# Editing a minibinder against a Thalassomonas Mor domain protein

The starting design is a 78-residue helical minibinder, and its target is a Mor transcription activator domain-containing protein from Thalassomonas.

Target sequence: MSAMSQLKQNNRVCEQELIDVIGIDATLQLERAFSASYLYIPARAPSKAIINAIGLTSAMKLVEHFGCGDIWVPKALLMKYRNISIFRERDAGKTLPELSAQFQTGIANVRRILKQRGMLDNPAPAVTAL

Starting design: SPMNLSDEEKAMLKKIIDRAIKRYEALRPSPEVSDRIAYLRELKALLDIEGGFTEDAYDDLYNITERLPRLEREEAAQ

Predicted starting complex, target first:
Amino acid sequence: MSAMSQLKQNNRVCEQELIDVIGIDATLQLERAFSASYLYIPARAPSKAIINAIGLTSAMKLVEHFGCGDIWVPKALLMKYRNISIFRERDAGKTLPELSAQFQTGIANVRRILKQRGMLDNPAPAVTAL
Amino acid sequence: SPMNLSDEEKAMLKKIIDRAIKRYEALRPSPEVSDRIAYLRELKALLDIEGGFTEDAYDDLYNITERLPRLEREEAAQ
Repeated sequence: MSAMSQLKQNNRVCEQELIDVIGIDATLQLERAFSASYLYIPARAPSKAIINAIGLTSAMKLVEHFGCGDIWVPKALLMKYRNISIFRERDAGKTLPELSAQFQTGIANVRRILKQRGMLDNPAPAVTAL
Repeated sequence: SPMNLSDEEKAMLKKIIDRAIKRYEALRPSPEVSDRIAYLRELKALLDIEGGFTEDAYDDLYNITERLPRLEREEAAQ
């Protein structure tokens, strides 16, 4: 069995199922704590690490649904929200070095993210059109 | 330190404890099994006391319940 086959099976379907079980906010917090890793879900009571990440109520929902198994915790939701925040700050006039410092990521990565949305040239924000 | 638990969360923990007690009662009797059942009943009672259920109590509940699958497999193998 290849590691590639396991990664393909767990990716996007697992994230939507997480969202359906614990909601988008708790899924985001789970990704912040365990992203891009396998997380053991106990059969009967959630571990303290899971409770600390998403709270007792959401942790119990994970146990009830996934109990006694490993789940793949993706990073796609986490990356989506980070990029949305970068886009928002760019619209507010932040420079690439300011974004790099604020989001603790390299300027080259900021440039790549902004290029995907055509925001390298500091587009005019719609705010003044109110 | 005490855990801040909603009424819903207390009810969920009581269900976990009740299920654990029933599963321990299905195991072959021993002093260890009897002690764990008694302690689980104490943990359940702490949920009815304001500030009584601590993070240490939860750690004990987790550890007691985590041992069940192995104990059940060992009993079934006899």

Helix 1 of the binder lies against target L56 and M60 and reaches target R44 and E64. Helix 3 follows the target loop from P42 to S47 and forms salt bridges with target R44 and K48. All structures and binding effects described here come from computation, not from laboratory measurement.

Each trial is compared with the parent sequence, the best design up to that point. Residues belong to the binder unless marked as the target's.

## Trial 1: L5W

Is the L5W variant predicted to bind more tightly or more loosely than the parent sequence?

Prediction: Far more tightly. Leucine in this binder loop only grazes target L56, whereas tryptophan rests against it, and M12 now meets it too. Covering this hydrophobic side chain with a broad ring probably outweighs the loss of E9's hydrogen bond to target T57 and L68's contact with target R44. L5W is carried forward.

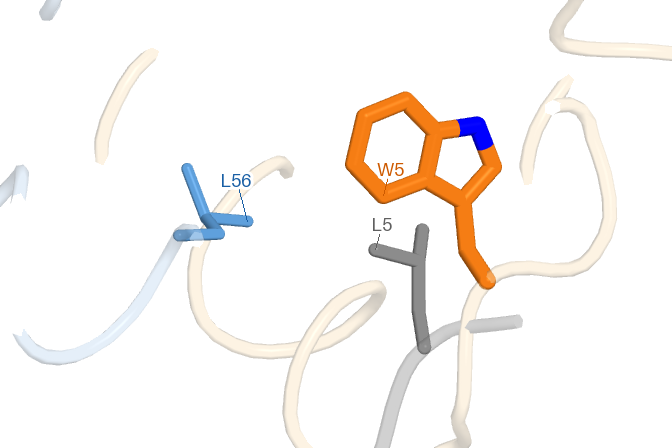
L5W beside target L56, with the old side chain in gray, the new one in orange and the target in blue. Each close-up shows one of several predicted models, with close polar atoms joined by dashes; the description keeps to bonds found in a majority of the models.

## Trial 2: E9M

Would ordering E9M give a better binder?

Prediction: No, a much worse one. E9 in helix 1 lies against target L56, but with methionine there the binder cannot be placed reliably on the target. The position may prefer a polar side chain, though no new contacts are available to explain the result.

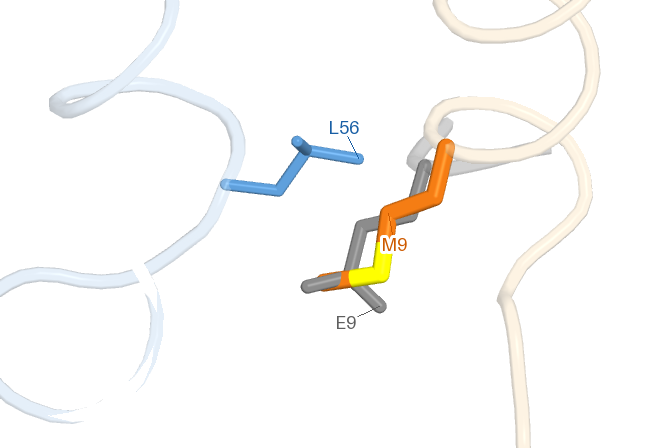
E9M beside target L56.

## Trial 3: W5F

What happens to binding if W5F is introduced?

Prediction: Computed binding decreases. Phenylalanine still leans on target L56, but M12 no longer does, and E66 loses a hydrogen bond to target Y40, while P69 gains contact with target R44. The smaller ring seems to support this hydrophobic patch less well, so W5 stays.

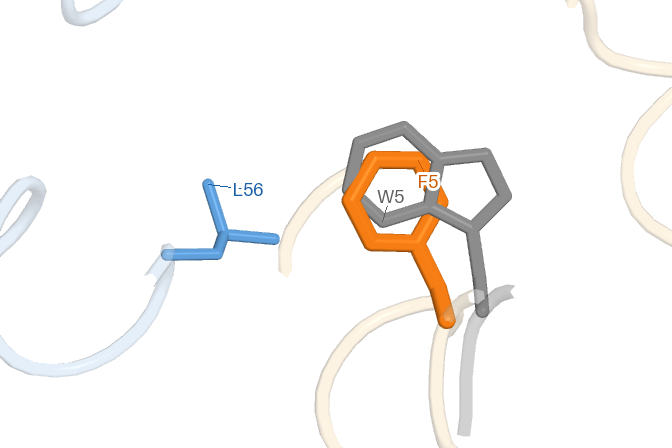
W5F beside target L56.

## Trial 4: Y62M

Is Y62M expected to tighten or loosen binding?

Prediction: It loosens modelled binding greatly. Y62 in helix 3 nestles against target P42, A45, P46 and S47, and the methionine variant has no dependable bound position. A flexible chain probably cannot replace the flat ring against this loop.

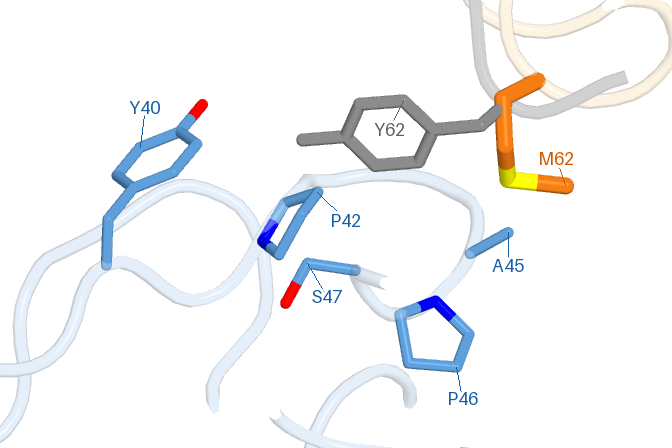
Y62M with target Y40, P42, A45, P46 and S47.

## Trial 5: E9S/Y24F/P69E

Would E9S/Y24F/P69E improve on the parent sequence?

Prediction: No, it gives a roughly equivalent binder. Serine at position 9 hardly reaches target L56, while glutamate at 69 in helix 3 turns a glancing contact with target A43 into a fuller one. Position 24 stays off the interface, and E66 loses its hydrogen bond to target Y40. Gains and losses may cancel, and the parent sequence is kept.

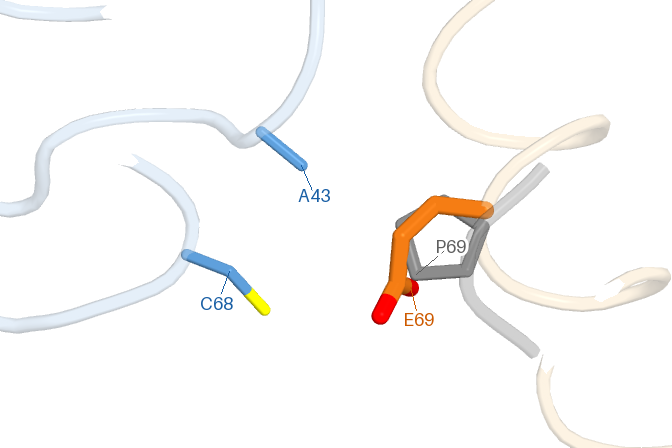
P69E with target A43 and C68.

## Trial 6: R19K/R23W/E66I

How does binding respond to R19K/R23W/E66I?

Prediction: Modelled binding falls. In helix 1, lysine fails to keep R19's salt bridge with target E64, while W23 rests on target R44 without arginine's like charge. In helix 3, isoleucine cannot make E66's hydrogen bond to target Y40. The lost polar contacts may outweigh the relieved repulsion, but the edits cannot be judged separately.

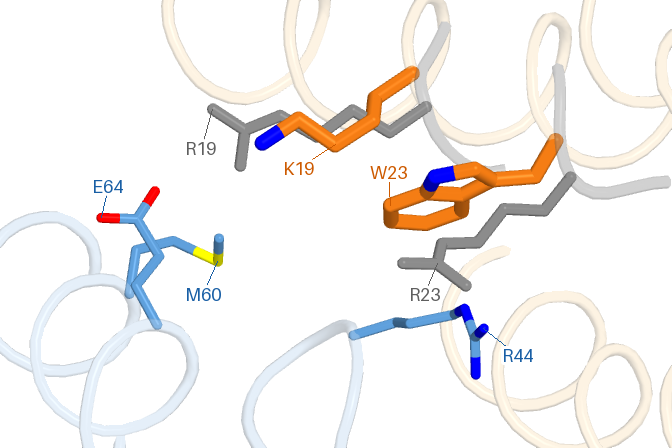
R23W and R19K with target R44, M60 and E64.

## Trial 7: Y62L

Does the Y62L variant hold the target more tightly or more loosely in the model?

Prediction: More loosely. Leucine keeps contact with target P42 and A45 but gives up target P46 and S47. New contacts from E66 and P69 to the same loop do not compensate, which suggests that the reach of the aromatic ring matters.

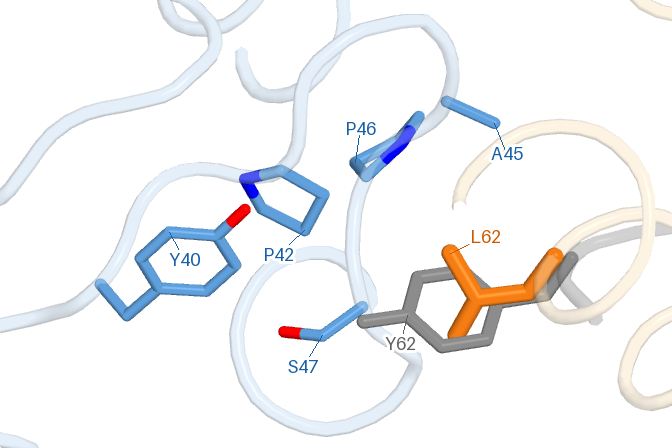
Y62L with target Y40, P42, A45, P46 and S47.

## Trial 8: R23D

Would R23D make a better binder than the parent sequence?

Prediction: Yes, a better one. R23 in helix 1 holds a positive charge close to target R44, and aspartate replaces that pairing with a salt bridge. L68 also regains contact with target R44, although R19 loses its bridge to target E64. Turning repulsion into attraction is the likely benefit, and R23D is carried forward.

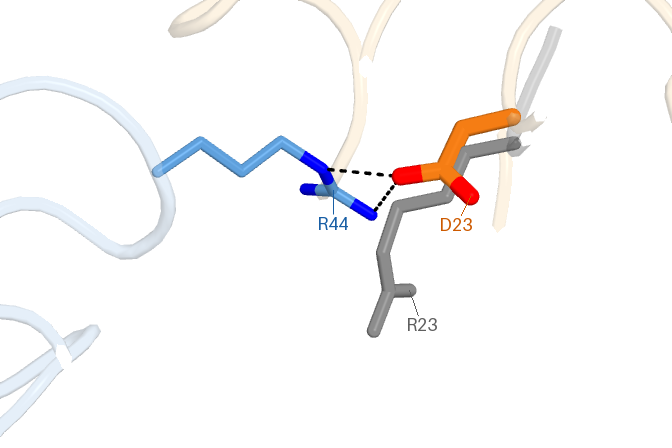
R23D beside target R44.

## Trial 9: Y39R/E50P/P69A

What does introducing Y39R/E50P/P69A do to binding?

Prediction: Computed binding increases. Positions 39 in helix 2 and 50 in a loop make no lasting target contact before or after, and A69 only brushes target A43 and R44, as proline did. D23 now nestles against target R44, but the contacts do not reveal which edit helps or why. All three are carried forward.

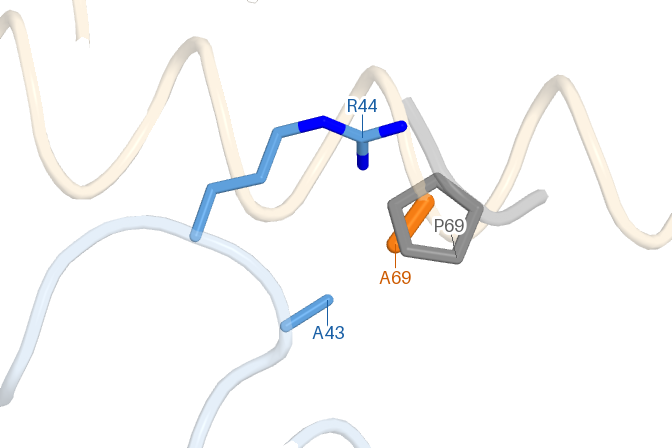
P69A with target A43 and R44.

## Trial 10: E9T/D59S/E66Q

Is tighter or looser binding expected from E9T/D59S/E66Q?

Prediction: Looser. T9 still meets target L56, but D59's salt bridge with target K48 becomes a hydrogen bond from serine. Q66 only skims target Y40 and P42, without E66's hydrogen bond to the tyrosine. Removing either acid from helix 3 could contribute.

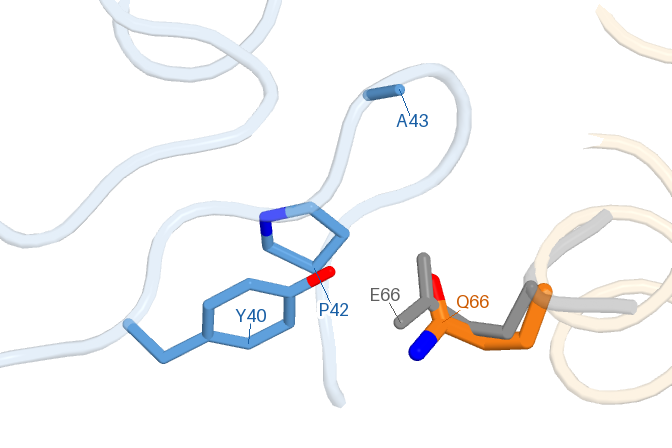
E66Q with target Y40, P42 and A43.

## Trial 11: D23Q/Y62Q/E66W

Would ordering D23Q/Y62Q/E66W yield a better binder?

Prediction: No, a far worse one. Q23 offers target R44 a hydrogen bond in place of a salt bridge. Q62 hydrogen bonds to the backbone of target P46 and touches target S47, but leaves target P42 and A45, while W66 loses hold of target Y40. These losses probably add up.

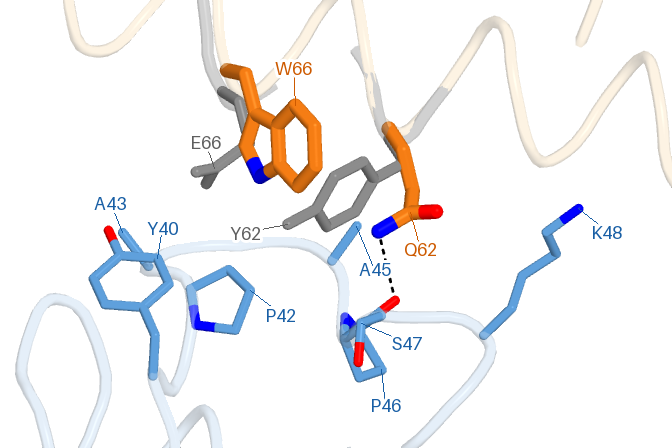
Y62Q and E66W with target Y40, P42, A43 and A45 to K48.

## Trial 12: W5L/Y62F/E66Q

What happens to binding with W5L/Y62F/E66Q?

Prediction: It is expected to decrease. Both position 5 and M12 come away from target L56, and Q66 lacks the hydrogen bond to target Y40. F62 preserves tyrosine's contacts with the target loop, so the other edits look the likelier causes, though this trial isolates none.

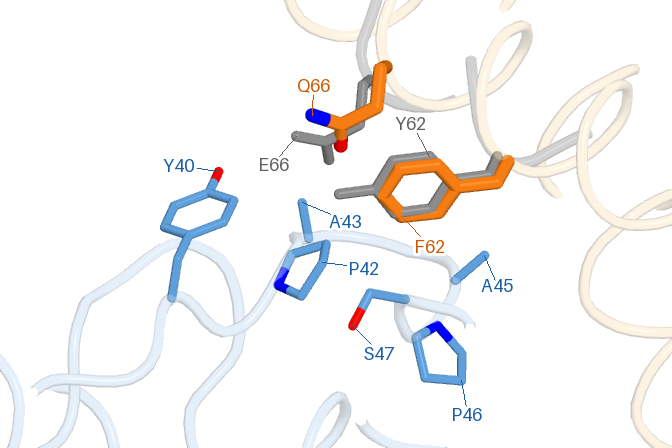
Y62F and E66Q with target Y40, P42, A43 and A45 to S47.

## Trial 13: E9L

Is E9L predicted to strengthen or weaken binding?

Prediction: Weaken it. Leucine sits against target L56 as glutamate did, but M12 and L13 both lose that contact, and M12 shifts from target T57 to target M60. New E66 contacts with target P42 and A43 do not make up the difference. A hydrophobic residue here may disturb how helix 1 sits, which would also fit E9M.

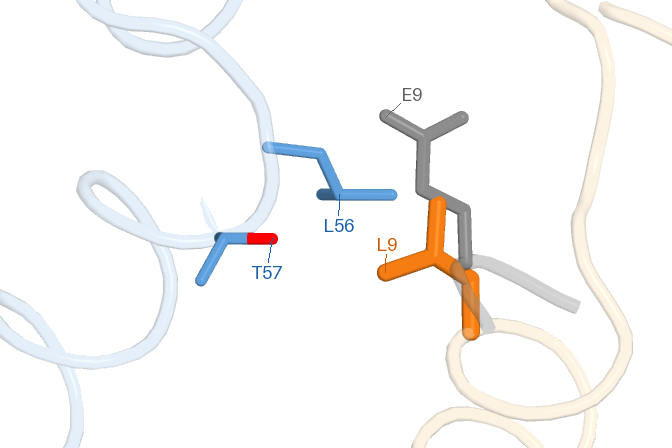
E9L with target L56 and T57.

## Trial 14: E25N/Y62F/E66Q

Would E25N/Y62F/E66Q be an improvement?

Prediction: No, it is much worse. In the parent sequence, E25 in helix 1 is off the interface, Y62 covers the target loop and E66 bonds to target Y40. The variant has no trustworthy placement, so its contacts cannot explain the drop. Y62F/E66Q also appeared in trial 12, which casts suspicion on the pair without clearing E25N.

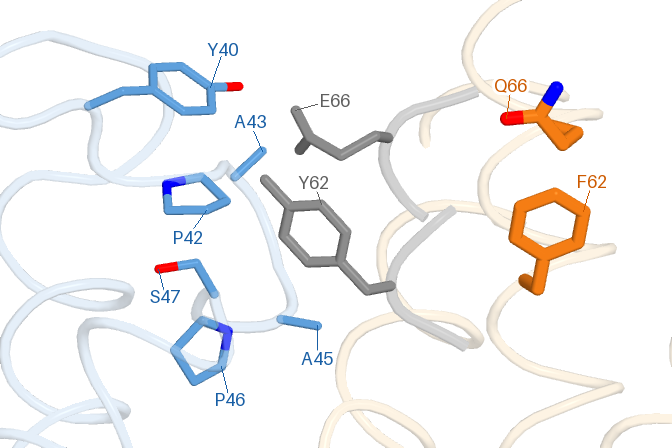
Y62F and E66Q, laid onto the parent sequence's pose, with target Y40, P42, A43 and A45 to S47.

## Trial 15: T65Y

How does binding change if T65Y is introduced?

Prediction: Modelled binding declines. Tyrosine touches target R44 from helix 3 as threonine did, but D23 fits less closely against that arginine and E66 loses target Y40. The larger ring may crowd its neighbours, despite added contact from M12 to target M60 and from D59 to target K48.

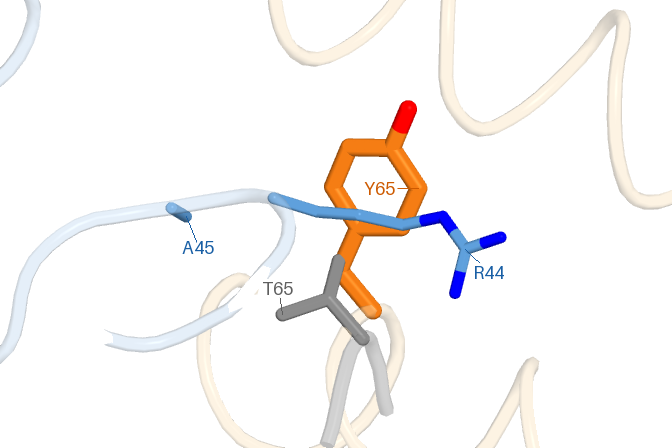
T65Y with target R44 and A45.

## Trial 16: I16H

Does I16H make computed binding tighter or looser?

Prediction: Looser. I16 in helix 1 rests on target M60. Histidine keeps that contact, reaches target R44 and hydrogen bonds to its backbone, while E66 shifts toward target P42 and A43. The contacts do not readily explain the decline, though partly burying a polar ring may cost more than it returns.

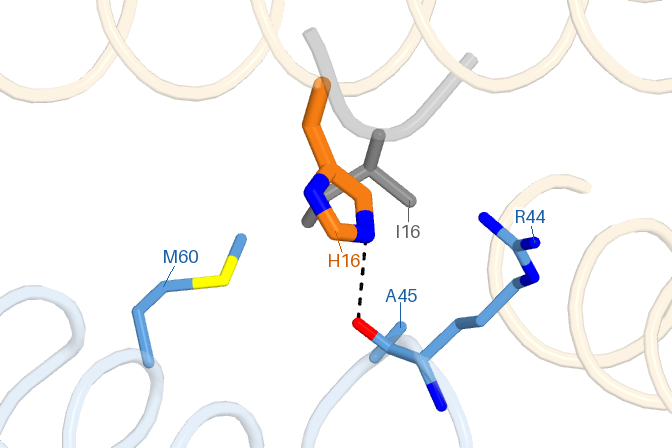
I16H with target R44, A45 and M60.

## Trial 17: L13H

Would L13H give a better binder than the parent sequence?

Prediction: No, a far poorer one. L13 in helix 1 lies against target L56, and with histidine no convincing complex emerges. A polar ring probably suits this hydrophobic patch badly, and L13 stays.

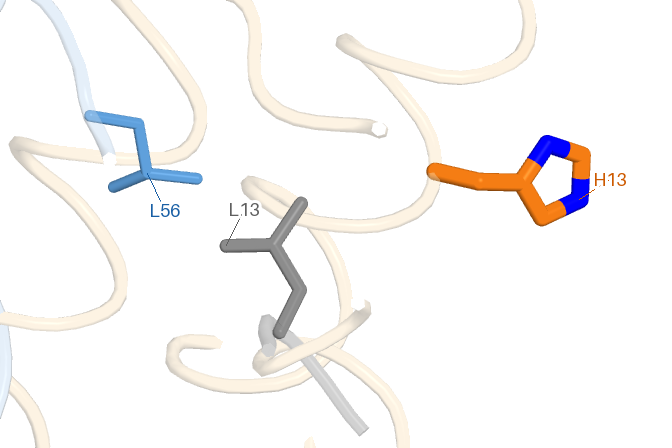
L13H, laid onto the parent sequence's pose, beside target L56.

## What this target wants from a binder

The best design comes from trial 9. It carries L5W/R23D/Y39R/E50P/P69A, has a confidently modelled interface and is predicted to bind far better than the start.

Final sequence: SPMNWSDEEKAMLKKIIDRAIKDYEALRPSPEVSDRIARLRELKALLDIPGGFTEDAYDDLYNITERLARLEREEAAQ

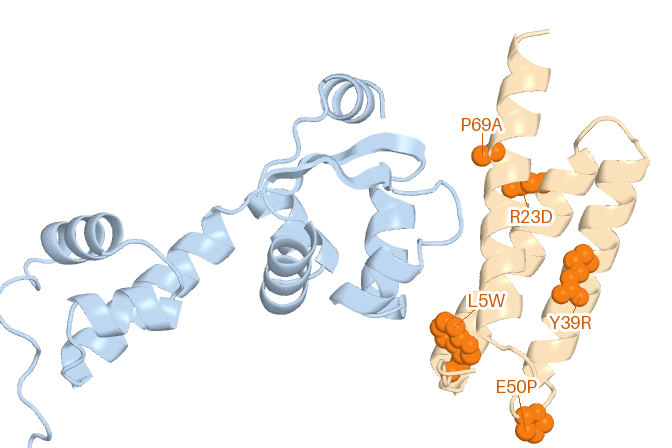
The final complex, with the target in pale blue, the binder in pale orange and side chains changed from the start as orange spheres.

The predictions favor hydrophobic cover for target L56 and M60, supplied by tryptophan at position 5 together with M12, L13 and I16. Position 9 borders this patch but appears to suit a polar residue such as glutamate. Against the target loop from P42 to S47, they favor tyrosine at 62, flanked by hydrogen bonds from Y58 to the backbone of target P46 and from E66 to target Y40.

The target's positive charges are best met with acids: D23 and E72 for target R44, and E55 and D59 for target K48. Of these, only D23 is supported by an edit made alone.

The predictions argue against a positive charge at 23, smaller side chains at 5, methionine or leucine at 9 or 62, histidine at 13 or 16, and bulky tyrosine at 65. Every variant that replaces E66 also fares worse, although each carries other edits as well.